User: The target is a BTB domain-containing protein from Poaceae.

Target sequence: MARSLSPASSPSAATAGASDEKVKVQAKSDFQISYTGQVDEPPWLGDLLESEKGADVVFEVGGQTLAAHRCVLAARSPVFKAELYGLMKEGGTAAGAVHIEDIEPRVFKVLLRFMYTDSLPEMEEEDVMCQHLLVAADRYNLERLKLICEEKLCRHISVGTVWNILPLADQHHCDGLKKACFDFLGSLANLSAVVASDGFKHLCRSCPSLMEELVVTLALPGSHA

Starting nanobody, numbered sequentially along the chain: EVQLVESGGGLVQPGGSLRLSCAASGFIFVLYSFSWVRQAPGKGLEWVSYISSLGTETNYADSVKGRFTISRDNSKNTLYLQMNSLRAEDTASYYCARHRRGSRAIDVWGQGTLVTVSS

The two are predicted to dock like this:
């Protein structure tokens, strides 16, 4: 039997350009499955988020408020499960909104939608956005989102990005992304391009153990051979 | 060591232009938002401009709207302030300031660069 769905706010600006979204909510539609009466389709949890119907928690993020459903968040994130069900003052009603610190509101909106839909929208500034999402996914223990962000960031490694991506990968224990950064820097052309940059000198000063690891990695070409 | 280092200040005539730079180091630049803050001689601090970590939101004090442009270059870990149509009242020390993530609070300051606008 179909479960009712209510989407919440968070569509991209391009999506928001569509007028009157209520007609599209009926796309609860359609596809689907079973017996008995004339049934429309399985409910879509994105619609639940957008409509805010049944919302029982309110977040405050960078001066904006976002409504959500505790049961969905707790099902997707062990951190939200502990915060929303393990702490009575986090009820979001008597004590006011649950405050989210250190996350941009636009990033938190995408994070929420991912928890409801298991998908990421098309994102502007994908290289920067994925770095923010990776940090947020790590914070809320959203392992699948973290892996998706790692895979996307591997495709964004370049001379202009590597000095932001590499420290991020190290800090958040992203071994595959870190290895991809080291492989990128193992090319003489790429290494030459980045060594003259202020980012390289700064990284040598700021993250000496990471730089030692890089040097060891580069000094052992084919160490497995 | 977290560090912000401003450059590009100097003496300029009214109506002139300058571009300030702020080189950032010791942290993951793309995760942070920034402001420019200025202090005229003998005066308090005045917020000038803001840019978000995603680079999609900028704000300006009314006194500089239309003349100043904040920008960032994530490939160089550098923040910029383009100052056009400079006036004598723009004379100040200009500070690059990093916001704590998701907050209006500033947690790192640069040492400042002096801009003097006079004939």
């Amino acid at each position: 039997m179909a479960r009712s769905l209510s989407p919440a706010s968070s569509p991209s600006a391009a999506t928001a350009g569509a007028s009157d979204e209520k007609v599209k909510v009926q796309a609860k539609s359609d596809f689907q499955i079973s017996y008995t009466g004339q049934v429309d389709e399985p409910p879509w949890l994105g619609d639940l988020l957008e409509s805010e119907k049944g919302a029982d928690v309110v977040f405050e993020v960078g001066g904006q408020t976002l409504a959500a459903h505790r049961c969905v968040l707790a099902a997707r994130s062990p951190v939200f499960k502990a915060e929303l069900y393990g702490l009575m003052k986090e009820g979001g009603t008597a004590a006011g909104a649950v405050h989210i610190e250190d996350i941009e509101p636009r990033v938190f909106k995408v994070l929420l939608r991912f928890m409801y839909t298991d998908s990421l929208p098309e994102m502007e500034e994908e290289d920067v956005m994925c770095q923010h999402l990776l940090v947020a996914a790590d914070r809320y223990n959203l392992e699948r989102l973290k892996l998706i962000c790692e895979e996307k960031l591997c495709r964004h490694i370049s001379v202009g990005t590597v000095w932001n991506i590499l420290p991020l990968a190290d800090q958040h224990h992203c071994d595959g992304l870190k290895k991809a950064c080291f492989d990128f820097l193992g090319s003489l052309a790429n290494l030459s391009a980045v060594v003259a940059s202020d980012g390289f000198k700064h990284l040598c000063r700021s993250c000496p153990s990471l730089m030692e690891e890089l040097v060891v990695t580069l000094a052992l070409p084919g160490s497995h051979a | 060591e977290v560090q912000l280092v401003e450059s590009g200040g100097g003496l300029v005539q009214p109506g002139g232009s300058l571009r300030l730079s702020c080189a950032a180091s010791g942290f993951i630049f793309v995760l942070y938002s920034f402001s420019w803050v200025r202090q005229a001689p003998g005066k308090g601090l005045e917020w000038v401009s803001y840019i978000s970590s995603l680079g999609t939101e900028t704000n300006y004090a009314d006194s500089v709207k239309g003349r100043f442009t904040i920008s960032r270059d994530n490939s160089k870990n550098t923040l910029y302030l383009q100052m056009n149509s400079l006036r004598a009242e723009d004379t100040a020390s200009y500070y690059c300031a990093r916001h704590r993530r998701g907050s209006r609070a500033i947690d790192v300051w640069g040492q400042g660069t002096l801009v003097t606008v006079s004939s």

All structures and binding outcomes here are computed, not measured.

What does G102W do in the nanobody?

Expert: G102, in CDR3, only grazes target D102 and I103. The variant is predicted to bind far worse than the starting design, which remains the template. No reliable pose emerges, so its contacts are unknown. The loop may need glycine's small size or backbone flexibility here.

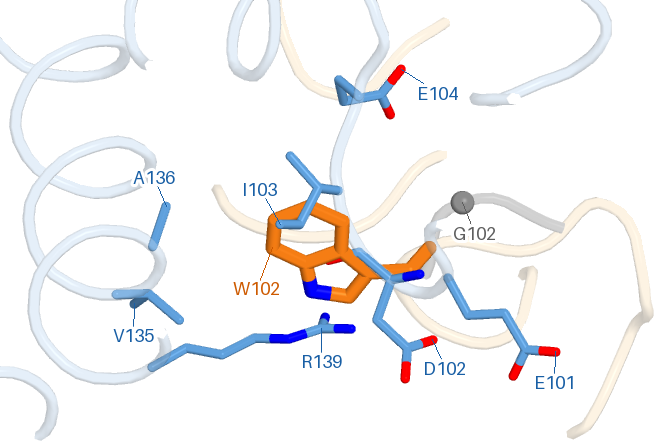
G102W laid onto the template's pose near target D102, I103 and E104, with the old side chain gray, the new one orange and target residues blue. Only one of the repeated predictions is pictured each time, with dashes for its possible hydrogen bonds; only those that persist from model to model count as bonds in the text.

User: What about L54F?

Expert: L54, in CDR2, rests against target R106, V128 and M129. With phenylalanine, the nanobody is predicted to bind far better, and this becomes the template. F54 keeps those partners and adds V107 and H132, while binder L31 gains target Q131. The ring probably fills this largely hydrophobic patch more completely, outweighing hydrogen bonds lost at binder V30 and R101.

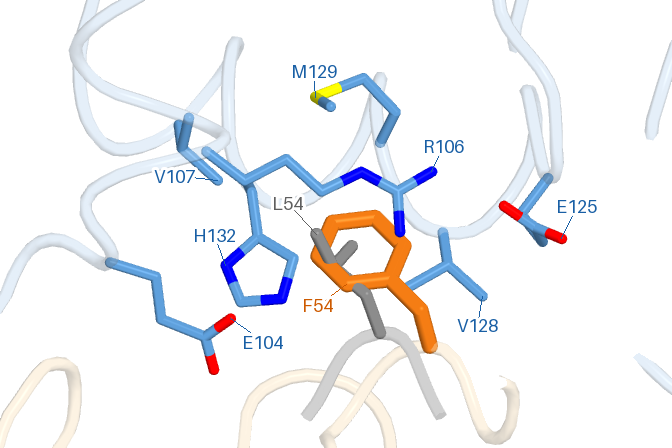
L54F among target R106, V107, V128, M129 and H132.

User: And F54R?

Expert: F54 touches target R106, V107, V128, M129 and H132. The arginine variant is predicted to bind far worse and has no dependable pose. A positive charge likely sits poorly among nonpolar side chains and beside R106.

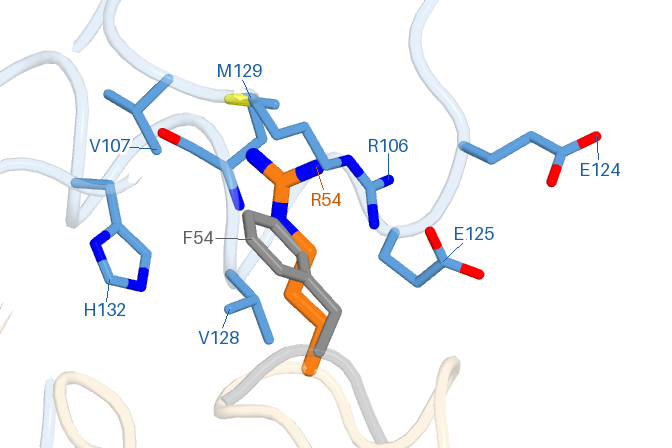
F54R laid onto the template's pose near target R106, V128 and M129.

User: How does F54N fare?

Expert: This replaces the same ring, lying between target R106, V107, V128, M129 and H132. The variant is predicted to bind far worse, so F54 stays. It cannot be placed with confidence, but asparagine is plausibly too small and polar for the patch.

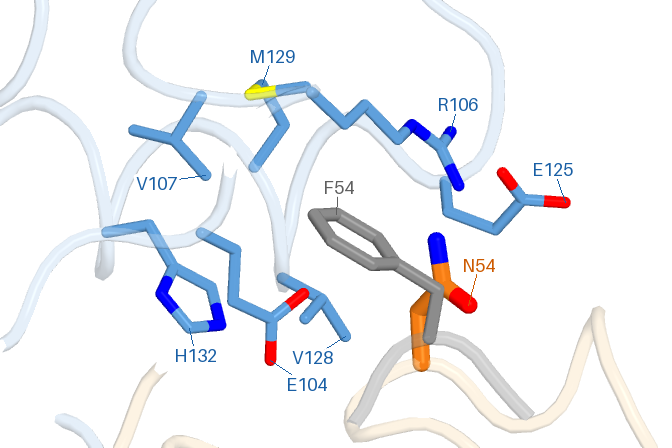
F54N laid onto the template's pose near target V107, M129 and H132.

User: What happens with V30T/S52D?

Expert: V30, in CDR1, contacts target V128 and N164, while S52, in CDR2, has no steady partner. The pair is predicted to bind better, and both mutations enter the template. T30 lies against target Q131 and N164, hydrogen bonding to Q131 and, through its backbone, to H132. D52 forms a salt bridge with target R106, which also gains a hydrogen bond to binder T56. Both mutations seem to suit their polar neighbours, though their contributions cannot be separated.

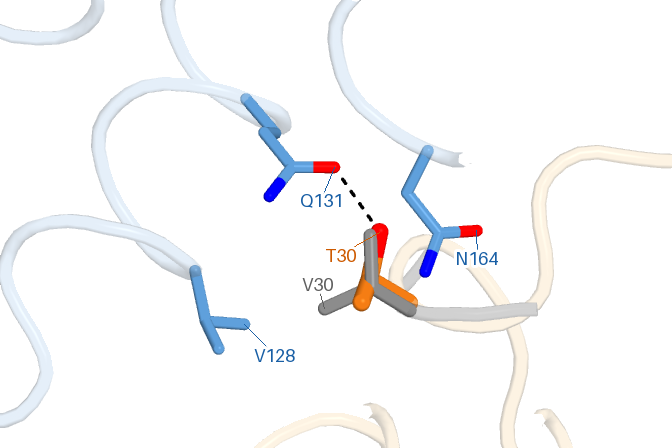
V30T beside target V128, Q131 and N164.

User: What does R101Y change?

Expert: R101, in CDR3, leans on target D102 and hydrogen bonds to its backbone. This variant is predicted to bind about as well as the template and is not adopted. Y101 touches target D102, H132 and V135 and hydrogen bonds to H132. The bonds to D102 disappear, as do some binder T30 contacts, so gains and losses may cancel.

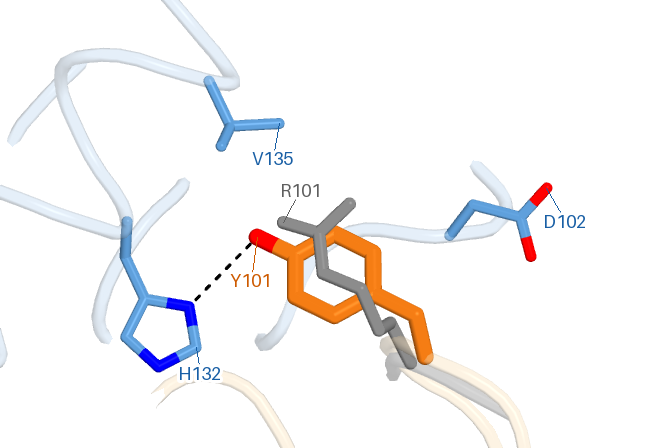
R101Y with target D102, H132 and V135.

User: And T30I/R100G?

Expert: T30 hydrogen bonds to target Q131 and H132 and touches N164; R100, in CDR3, forms salt bridges with target E101 and D102. With both replaced, the nanobody is predicted to bind far worse. I30 meets target V128, Q131 and N164 without hydrogen bonding, and G100 makes no lasting contact. Binder F29 and N77 also lose their bonds to N164. Lost polar interactions are the likely cause, but neither mutation can be blamed alone.

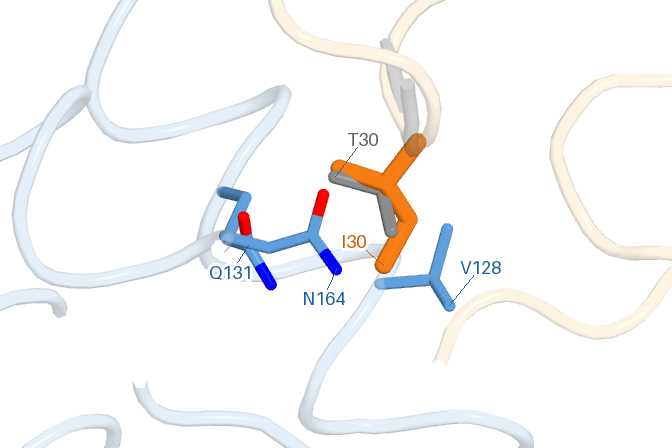
T30I near target V128, Q131 and N164.

User: What about F54L/R101F?

Expert: F54 fills the patch around target V107 and M129, and R101 holds the backbone of target D102. The combination is predicted to bind far worse. L54 no longer reaches target V107 or H132, while F101 touches D102 and V135 without hydrogen bonds. The earlier L54F result suggests that removing that ring accounts for much of the drop.

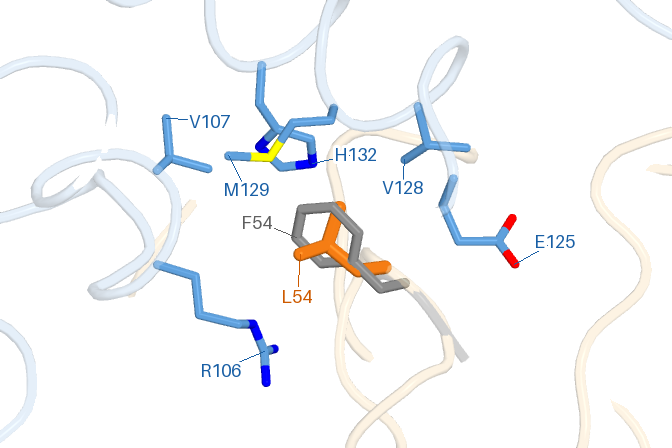
F54L among target R106, V107, V128, M129 and H132.

User: How does T30H do?

Expert: T30 sits against target Q131 and N164, bonding to Q131 and H132. The histidine variant is predicted to bind far worse. H30 keeps the Q131 and N164 contacts, but the backbone bond to H132 goes, and binder I28 loses target P167. The bulkier ring may shift CDR1.

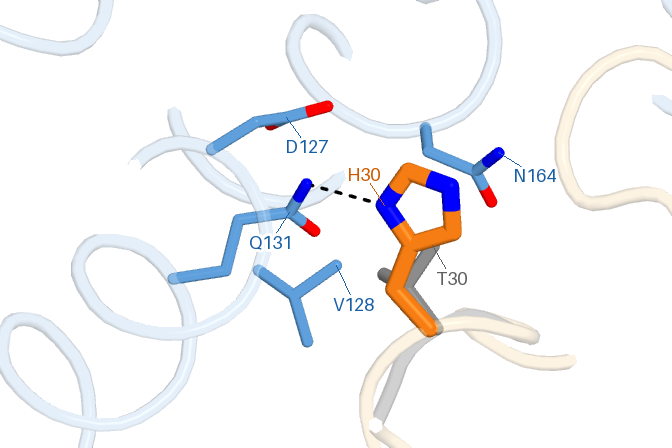
T30H beside target D127, V128, Q131 and N164.

User: And G102Y?

Expert: G102 brushes target G62, D102, I103 and E104. With tyrosine there, the design is predicted to bind worse. Y102 lies against target E101 and D102, but binder R101 loses its backbone-to-backbone bond with D102, and binder D52 comes near the like-charged target E104. As with tryptophan, a large side chain probably disturbs the loop's fit.

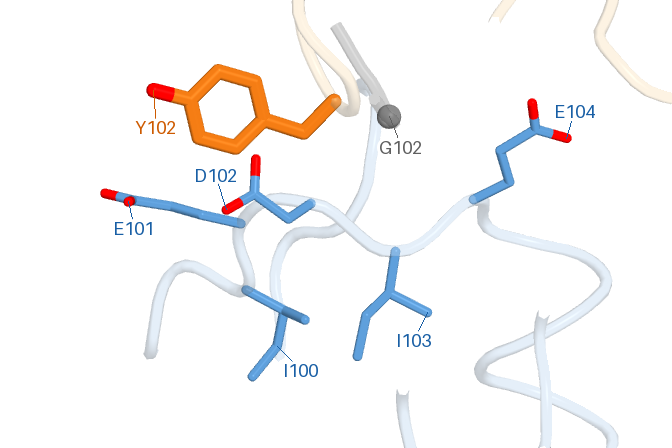
G102Y near target E101, D102, I103 and E104.

User: What does T58I do?

Expert: T58, in CDR2, has no consistent contact with the target. The variant is predicted to bind better and becomes the template. I58 has no steady partner either. Elsewhere, the binder G102 backbone gains a hydrogen bond to target E104, while binder T30 and R101 lose bonds to H132 and D102, respectively. These contacts do not clearly explain the gain.

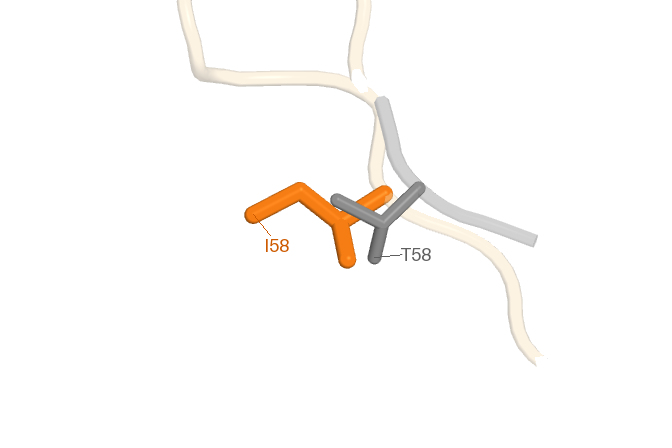
T58I, with no target residue close enough to be drawn.

User: What about D52S/F54W?

Expert: D52 pairs with target R106, and F54 contacts R106, V107, V128, M129 and H132. This variant is predicted to bind worse. W54 keeps those partners and adds target E125, but the salt bridge disappears, along with binder T56's bond to R106. Loosening the hold on R106 may be responsible, although tryptophan's own effect is not isolated.

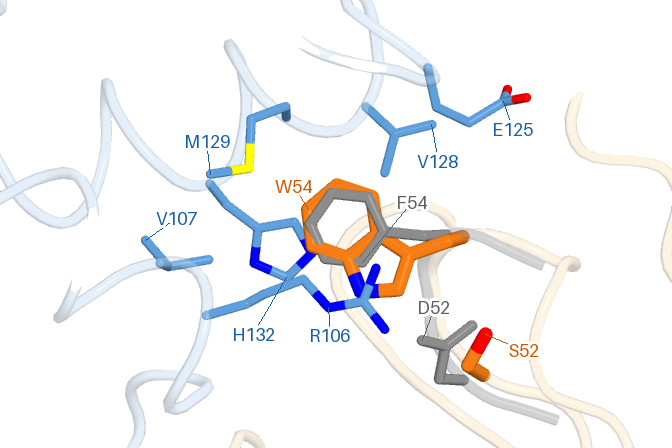
D52S/F54W with target R106, V107, E125, V128, M129 and H132.

User: How does T30H fare on the current template?

Expert: T30 now touches target V128, Q131 and N164, bonding to N164 through both side chain and backbone. Again the variant is predicted to bind far worse. H30 hydrogen bonds to Q131 and N164, yet its backbone bond is lost, and binder I28 and F29 lose their contacts with N164. Histidine's own bonds apparently cannot make up for a poorer loop fit.

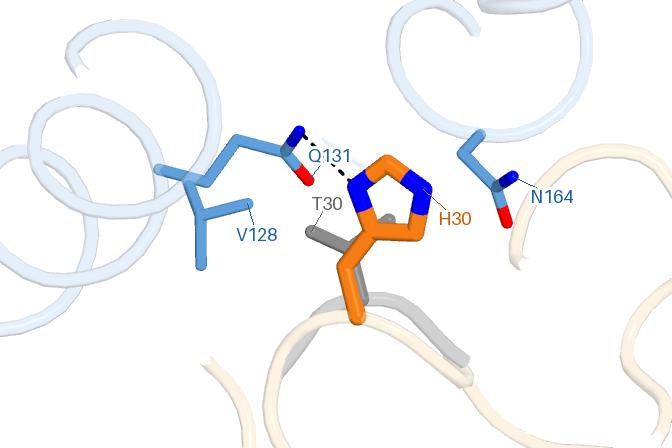
T30H with target V128, Q131 and N164.

User: And T30W/S33R?

Expert: T30 nestles among target V128, Q131 and N164, while S33, also in CDR1, only just reaches target E104. The double variant is predicted to bind far worse, with no trustworthy pose. Crowding at position 30 would fit the histidine results, but R33 could also contribute.

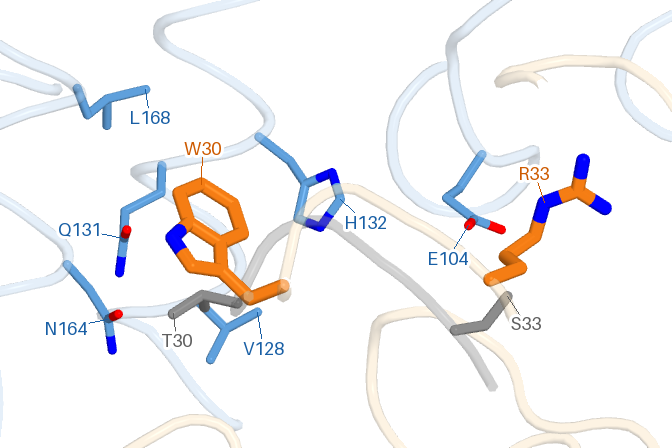
T30W/S33R near target E104, V128, Q131 and N164.

User: What happens with F29Y/F54L?

Expert: F29, in CDR1, bonds to target N164 through its backbone, and F54 spans target R106, V107, V128, M129 and H132. The resulting nanobody is predicted to bind worse. Y29 preserves the backbone bond, whereas L54 picks up E125 but gives up V107 and H132. Leucine's poorer fit is again the likely cause, and the effect of F29Y alone is unknown.

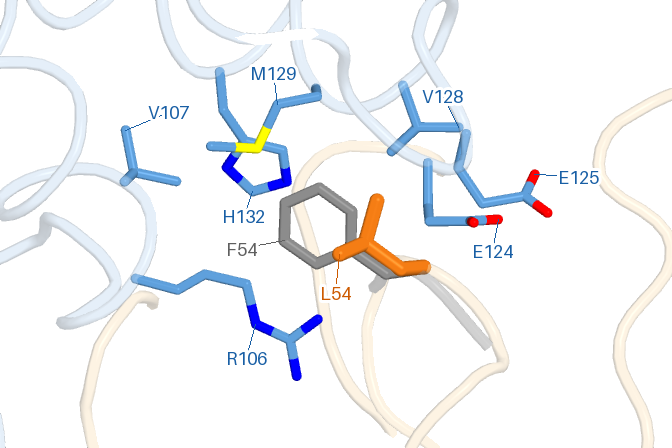
F54L near target R106, V107, E125, M129 and H132.

User: What does S33N change?

Expert: S33 makes only glancing contact with target E104. The variant is predicted to bind about the same, so the template stands. N33 hydrogen bonds to E104, a gain perhaps offset as binder R100 loses its salt bridge to target D102 and binder S25 leaves target H202.

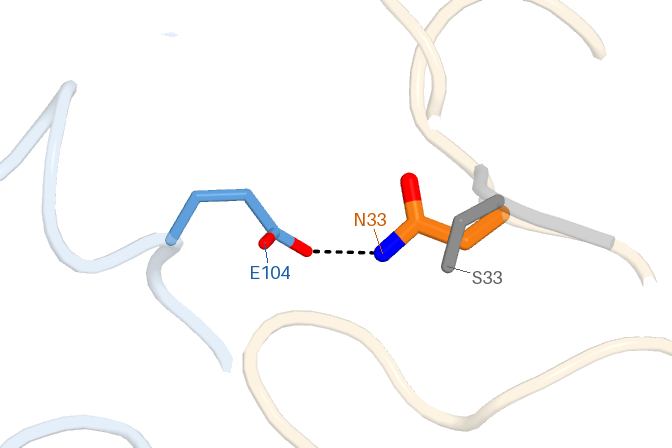
S33N beside target E104.

User: Which design is best overall, and what does this target want from a binder?

Expert: The best carries V30T/S52D/L54F/T58I. It is predicted to bind far better than the start, with a confidently modelled interface.

Final sequence: EVQLVESGGGLVQPGGSLRLSCAASGFIFTLYSFSWVRQAPGKGLEWVSYIDSFGTEINYADSVKGRFTISRDNSKNTLYLQMNSLRAEDTASYYCARHRRGSRAIDVWGQGTLVTVSS

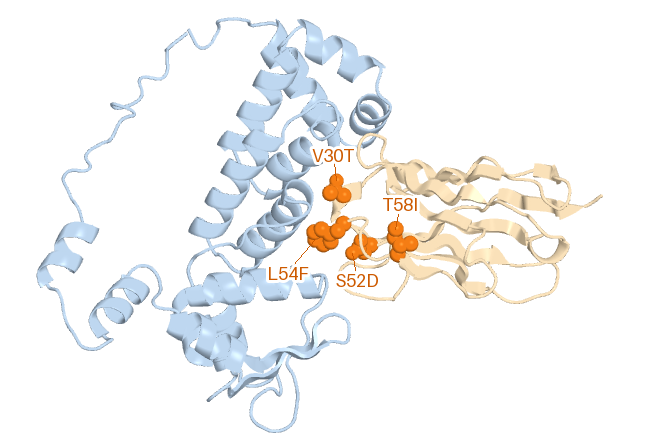
The whole final complex, with the target pale blue, the binder pale orange and the side chains of V30T/S52D/L54F/T58I as orange spheres.

The predictions most clearly favor phenylalanine at binder position 54, against target R106, V107, V128, M129 and H132. They also favor, as a pair, an acidic D52 facing target R106 and a small, polar T30 beside target Q131 and N164. Isoleucine is preferred at 58, for reasons the contacts leave open.

Around these, the binder's nonpolar I28 and L31 cover target L168 and V135, though neither is varied. CDR3 meets the target's acidic loop, with positive R100 pairing with E101 and D102, and the backbones of R101 and G102 bonding to target D102 and E104.

The predictions tolerate tyrosine at binder position 101 and asparagine at 33. They disfavor leucine, arginine or asparagine at 54, bulky rings at 30 or 102, and combinations that remove the charge of D52 or R100.